Client: My target is the FAD assembly factor SdhE from Candidatus Glomeribacter gigasporarum: MGFIILIMPHLFTSSLRLLELRRLRWRARRGRLENDLIFERFFSRYETALDGSDIEILRRILALSDDVLSNILLMRIHPEGEWATPEMMRMWARLRSV

My starting antibody Fv, numbered sequentially along each chain, is: VH: EVQLQQSGPELVQPGASVKISCKTSGYTSTFYFMHWVKQSHGKSLEWIGGIGTLLGSTSYKQSFKDKATLTVDKSSSTAYMELNSLTSEDSAVYYCATGGFDYWGQGTLVTVSA VL: DILLTQSPAILSVSPGERVSFSCRASQSVYDLLHWFQQRINGSPRLLIEYASKLQSGIPSRFSGSGSGTDFTLTINSVESEDIADYYCQQIFQLPYTFGSGTKLEIK

Predicted complex (target, then binder):
Amino acid sequence: MGFIILIMPHLFTSSLRLLELRRLRWRARRGRLENDLIFERFFSRYETALDGSDIEILRRILALSDDVLSNILLMRIHPEGEWATPEMMRMWARLRSV
Amino acid sequence: EVQLQQSGPELVQPGASVKISCKTSGYTSTFYFMHWVKQSHGKSLEWIGGIGTLLGSTSYKQSFKDKATLTVDKSSSTAYMELNSLTSEDSAVYYCATGGFDYWGQGTLVTVSA
Amino acid sequence: DILLTQSPAILSVSPGERVSFSCRASQSVYDLLHWFQQRINGSPRLLIEYASKLQSGIPSRFSGSGSGTDFTLTINSVESEDIADYYCQQIFQLPYTFGSGTKLEIK
């Protein structure tokens, strides 16, 4: 019902964010043990502080192959191009801080 | 409360090796990333490298790649750094730090005698 | 490697004064810069992460600002316990690097 959403936007935004975070956490379980552990610690530490742009950045990061993702997370290579924008680098820094 | 307890000071001769330990204790005992940092007397801090504590995956600053070896023993929650072929330039305080640099060990003084 | 230049090397101020520490990066590090305090015979202590976020347990008289290449750590009203060396660190690009440090002295 559109009226309920318009009248209480803060409740809708919070519920939508929680749904999106649950989807991201499920996608983050990709079967590479080190990557899975890093993401689980990241979500446990930062979940309540993530905004919509953070969620969108995480979606893009989770589209990377397991090998590329692991090499960046383990500080073996630097991200490049579209993966090294200021917002991306802030996310990489948080993922590397767990 | 997270604490990083490092091994005690070392006085060694040139050409020797030394192995420094960093034991994590407290409320959160498993940090994924552990960093090592060098501080020479009267100088700034220098990042040596880091290690993932689950599988022992390492990353090194290039200048330390042949000087330092990082390892981890998961069963004791202890990280190690071995420095080889010591010279007077290796005399420093060495720190371990958690992945976000928010918790640090007390430092280990290594003195290489002339 | 990204060079972080801190100035001045020594700051000498009276209790209650406002003091600012400067850190300049050789290239943009965006806001991926940390500030540390190190008291004599102590370990580094994280004060400010990501240029401006005050760490839990750090007094509110400490603040950080800046982005890109120019960063400032400020103590609004200096206290005697603030006698220490202060370092900036960039975590934008490997290898991570630290600034040369600024020593704070209290008259």

Where does it sit?

Consultant: On a largely helical surface, including the target loop from Met75 to Pro79. Every structure and effect here is computed, not measured. Binder residues carry VH or VL; the others belong to the target.

Client: How would you classify binding for a candidate combining VH F33R, VH G100T, VL Y30W and VL Q93N?

Consultant: Sharply decreased, by prediction. No reliable pose emerges, so no single mutation can be blamed. The start remains the baseline.

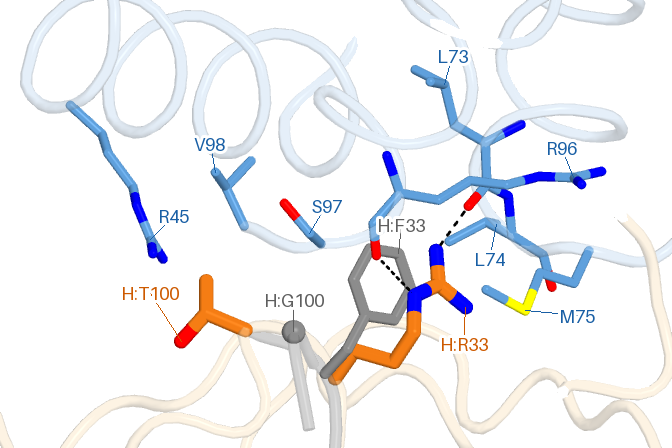
VH F33R and G100T near target Met75, Arg96 and Ser97, with old side chains gray, new ones orange and target residues blue. Each close-up shows one of several predicted models, with close polar atoms joined by dashes; the text follows the consensus of the predictions, so the two can differ.

Client: What does VL L94W do?

Consultant: It enhances predicted binding and becomes the baseline. In CDR-L3, leucine touches only Met75. Tryptophan also reaches Ile77, His78 and Pro79, and makes a backbone hydrogen bond with His78. Its broad ring probably covers this loop better.

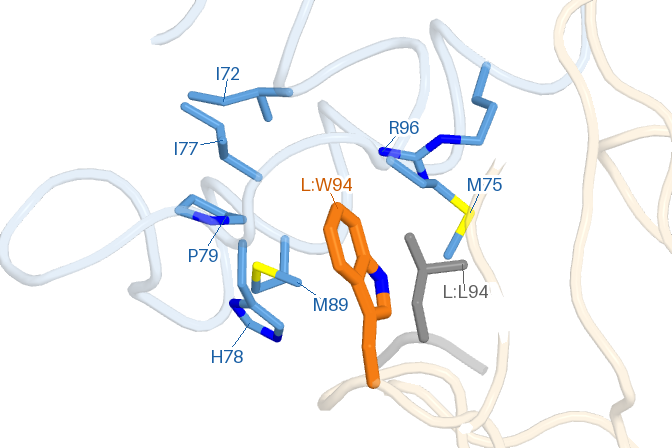
VL L94W with target Met75, Ile77, His78 and Pro79.

Client: Should I prioritize VH G100N?

Consultant: No, predicted binding falls. Asparagine at this CDR-H3 position only grazes Ser97, as glycine does, so its contacts don't explain the loss.

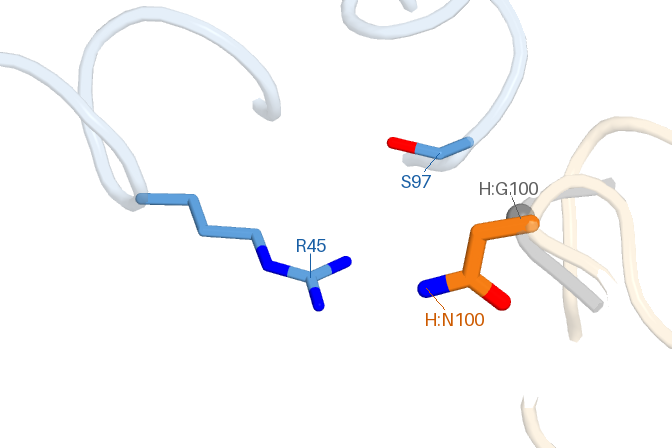
VH G100N with target Arg45 and Ser97.

Client: What's the likely effect of VL F92Y?

Consultant: Likely no real change, so the baseline stays. Either ring rests against Met89 from CDR-L3, and the added hydroxyl finds no hydrogen-bond partner on the target.

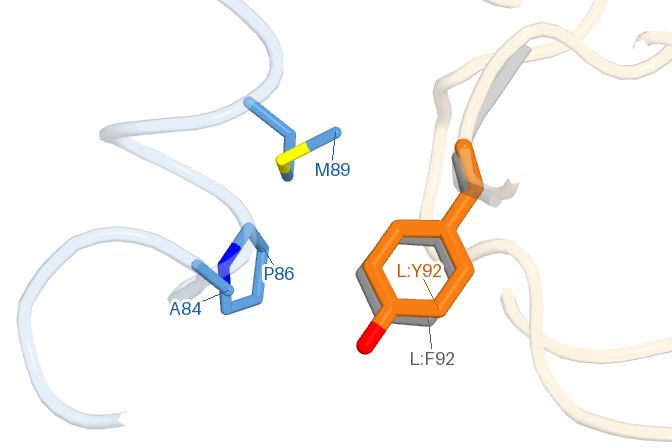
VL F92Y with target Ala84, Pro86 and Met89.

Client: How would you classify VH F33R alone?

Consultant: Predicted binding is greatly decreased. This CDR-H1 phenylalanine lies against Leu74, Met75 and Arg96, whereas arginine merely brushes Arg96 and Val98. VH Ser59 also loses its hydrogen bond to Met75. A positive charge probably suits neither the greasy patch nor the neighboring Arg96.

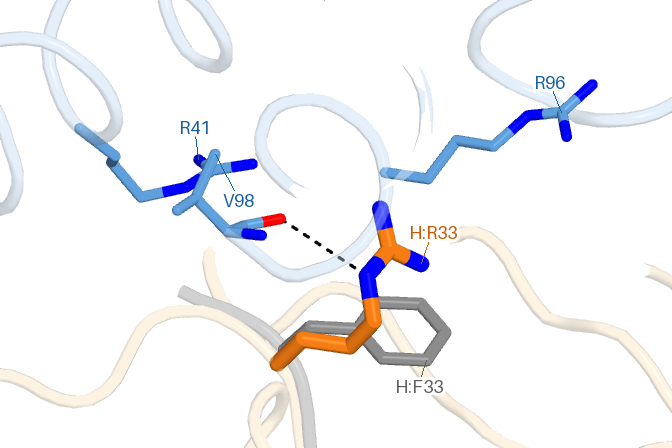
VH F33R with target Arg41, Arg96 and Val98, the old binder laid onto the new pose.

Client: Explain what VH G100S does.

Consultant: It severely impairs modelled binding. Serine sits closer against Ser97, but VH Phe33 loses Arg96. Since asparagine also does worse, the loop may depend on glycine's tiny size or backbone freedom.

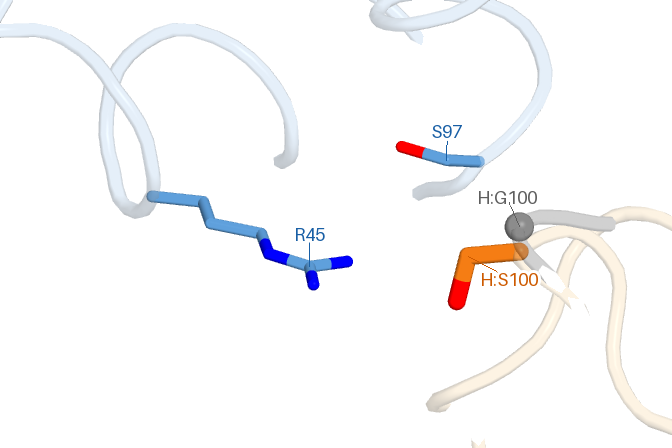
VH G100S with target Arg45 and Ser97.

Client: Is VH S59V worth prioritizing?

Consultant: No, expected binding falls steeply. This CDR-H2 serine hydrogen-bonds to the backbone of Met75. Valine still touches Met75 but has no hydroxyl to make that bond, and VH Phe33 slips away from Leu74 and Arg96.

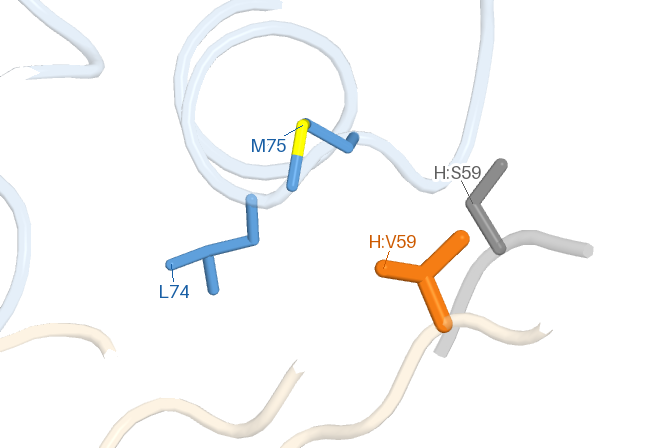
VH S59V with target Leu74 and Met75.

Client: What's likely with VH S59A?

Consultant: Likely a large loss in binding. Alanine likewise keeps the Met75 contact without the hydrogen bond. A smaller side chain suffers as the branched one does, which points to the missing hydroxyl more than to crowding.

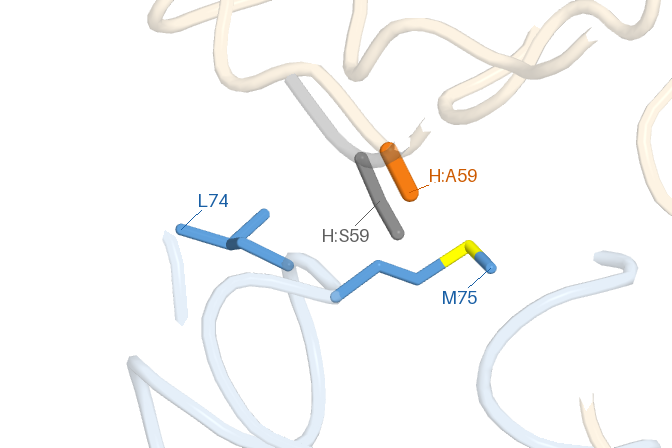
VH S59A with target Leu74 and Met75.

Client: Does VL D31P increase binding, decrease it or leave it unchanged?

Consultant: It decreases predicted binding greatly. The CDR-L1 aspartate forms a salt bridge with Arg90, which proline trades for contact with Pro86. Losing the charge pair is a plausible cause, though proline may also distort the loop.

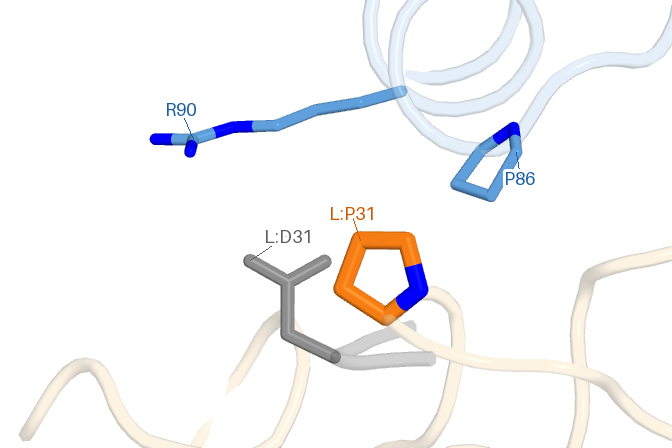
VL D31P with target Pro86 and Arg90.

Client: What does VL Y30T do next door?

Consultant: It impairs predicted binding. Threonine meets Pro86 just as tyrosine does, but VH Phe33 loses Arg96 and VL Tyr50 loses Arg90. The cost may come from those wider shifts.

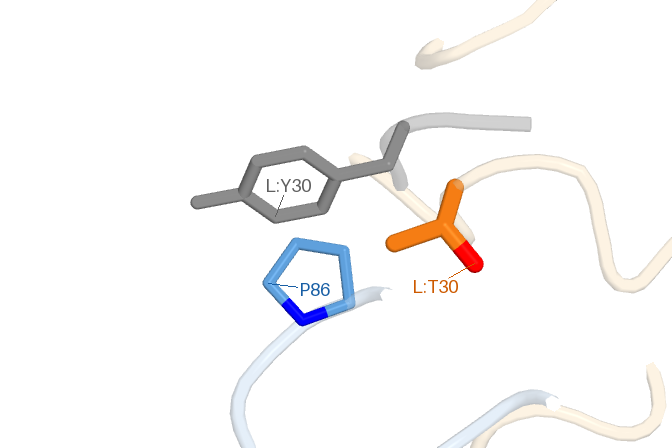
VL Y30T with target Pro86.

Client: Should I prioritize VL Q93F?

Consultant: Yes, predicted binding rises, and it joins VL Trp94 in the baseline. Glutamine hardly reaches His78, while phenylalanine settles against it, and VL Trp94 gains Ile72. An aromatic face probably suits the histidine ring better than a flexible amide does.

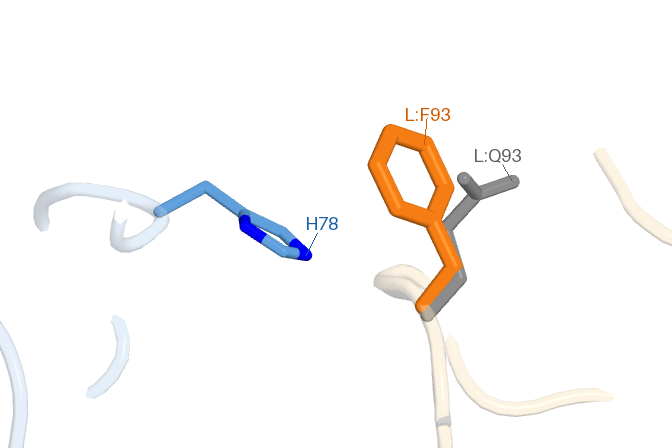
VL Q93F with target His78.

Client: What's the likely effect of VH T30K with VL Y30I, F92Y and F93D?

Consultant: Likely no real change, so none is carried forward. VL Asp93 replaces ring packing with a hydrogen bond to His78, a salt bridge to Arg96 and contact with Met89. VL Ile30 reaches Arg90 as well as Pro86, VL Tyr92 stays on Met89, and VH Lys30 bonds to Arg41 through the backbone. However, VH Tyr32 leaves Leu73 and Leu74, so gains and losses may cancel.

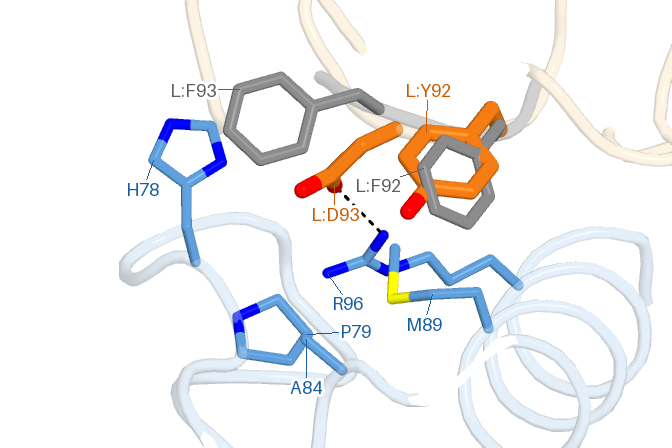
VL F93D and F92Y with target His78, Met89 and Arg96, the old binder laid onto the new pose.

Client: How would you classify VH G100N on the current baseline?

Consultant: Predicted binding is decreased. Asparagine now presses against Ser97, but VH Tyr32 loses Glu34 and VL Leu32 loses Arg90. Again, closer contact with Ser97 doesn't seem to compensate for giving up glycine.

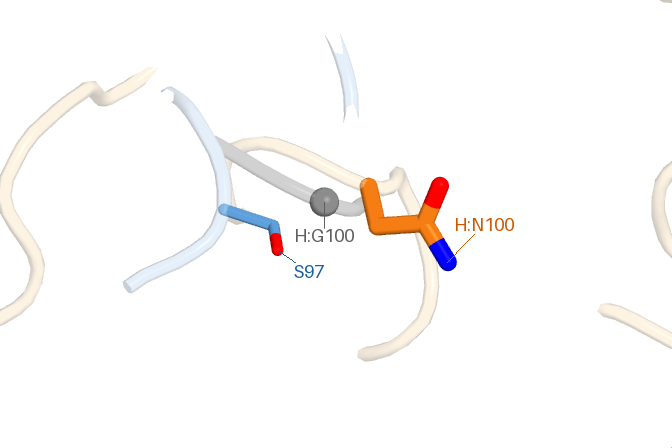
VH G100N with target Ser97.

Client: Explain what VH S57G and T58S do together with VL Y30G and W94Y.

Consultant: They enhance predicted binding, and all enter the baseline. VL Tyr94 covers less of the target loop than tryptophan, but keeps Met75 and His78 and hydrogen-bonds to Arg96. VH Ser58 gains a backbone hydrogen bond with Arg76, while VH Gly57 stays at the fringe and VL Gly30 largely lets go of Pro86. VH Tyr32 shifts onto Arg41. Polar anchoring may outweigh the lost packing, but no mutation can be credited alone.

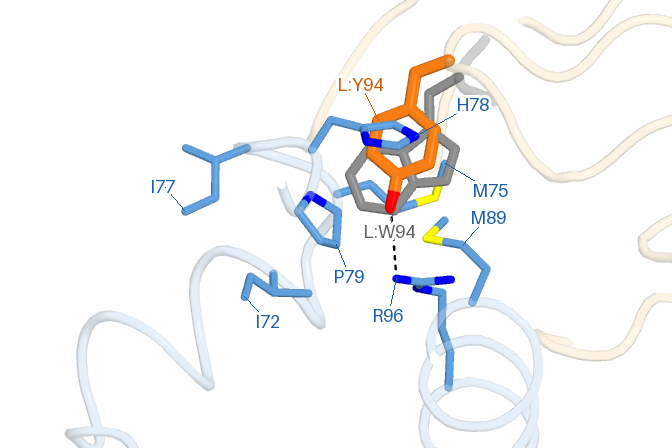
VL W94Y with target Met75, His78, Pro79 and Arg96.

Client: Should I prioritize VH G57S with VL Y50T, F92K and Y94P?

Consultant: No, expected binding drops sharply, and no dependable pose remains. The candidate removes the rings of VL Tyr50 from Arg90 and Ala93, VL Phe92 from Pro86 and Met89, and VL Tyr94 from Met75 and His78. That may be too much lost surface, though the effects can't be separated.

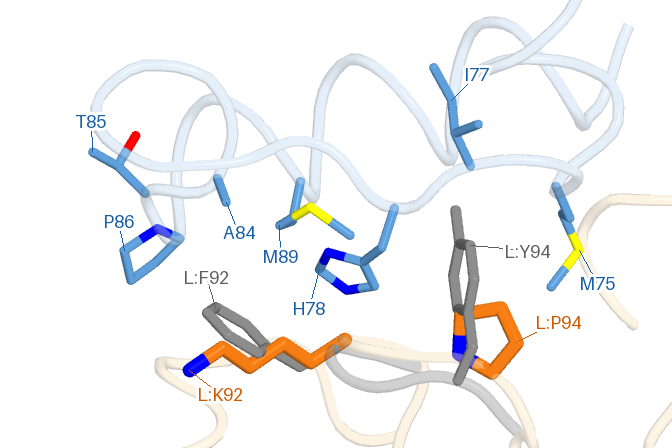
VL Y94P and F92K near target Met75, His78 and Met89, the variant laid onto the baseline's pose.

Client: What's the likely effect of VL D31E, Y50H, I91S and Y94R?

Consultant: Likely a large loss in binding, with no trustworthy pose to inspect. VL Arg94 puts a positive charge where tyrosine bonds to Arg96, and the mutations at VL 31 and 50 alter partners of Arg90. VL Ile91 only skims Met89 and Ala93. Any of them could contribute.

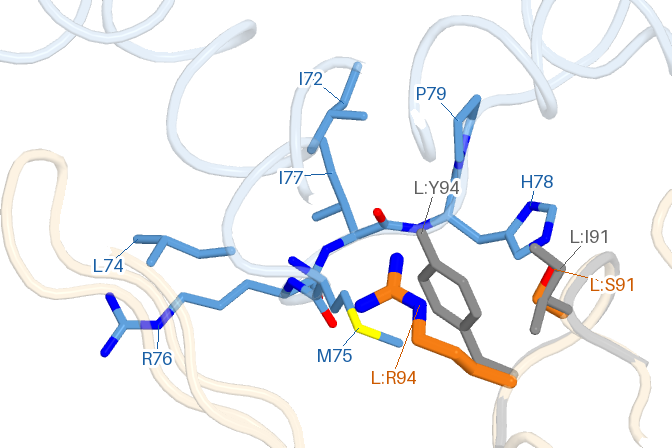
VL Y94R and I91S near target Met75, Arg76 and His78, the variant laid onto the baseline's pose.

Client: Which design comes out best overall?

Consultant: The one carrying VH S57G and T58S with VL Y30G, Q93F and L94Y. Its modelled interface is confident, and it is predicted to bind far better than the start: VH: EVQLQQSGPELVQPGASVKISCKTSGYTSTFYFMHWVKQSHGKSLEWIGGIGTLLGGSSYKQSFKDKATLTVDKSSSTAYMELNSLTSEDSAVYYCATGGFDYWGQGTLVTVSA VL: DILLTQSPAILSVSPGERVSFSCRASQSVGDLLHWFQQRINGSPRLLIEYASKLQSGIPSRFSGSGSGTDFTLTINSVESEDIADYYCQQIFFYPYTFGSGTKLEIK

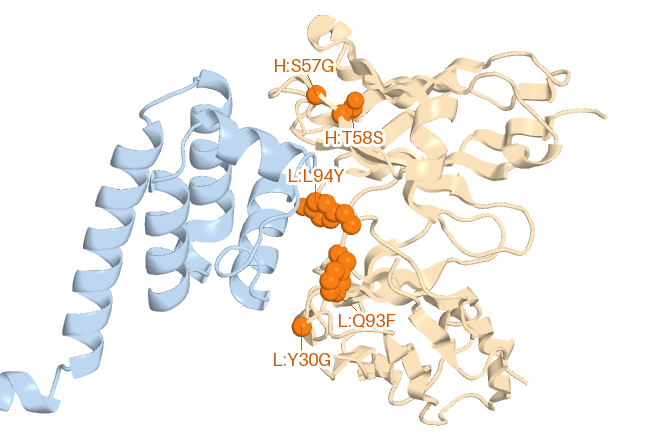
The final complex, with the target pale blue, the binder pale orange and side chains that differ from the start as orange spheres.

Client: What does this target want from a binder?

Consultant: The predictions favor aromatic packing around Leu74, Met75 and His78, secured by polar anchors. That means phenylalanine at VH 33 and tyrosine or tryptophan at VL 94, with phenylalanine or tyrosine at VL 92 against Met89. Phenylalanine beats glutamine at VL 93, although it is not among the final design's main contacts.

They also favor serine at VH 59 to bond with the target backbone, which it does at Leu74 in the final design, along with aspartate at VL 31 for Arg90 and glycine at VH 100. VH Tyr32 on Arg41, VH Leu55 on a mostly hydrophobic patch, VH Asp102 on Arg45 and VL Tyr96 on Arg96 also support the modelled interface, though no candidate varies them.

They disfavor arginine at VH 33, losing the hydroxyl at VH 59, proline at VL 31, threonine at VL 30, and even a small side chain at VH 100. Stripping several VL rings at once also looks risky.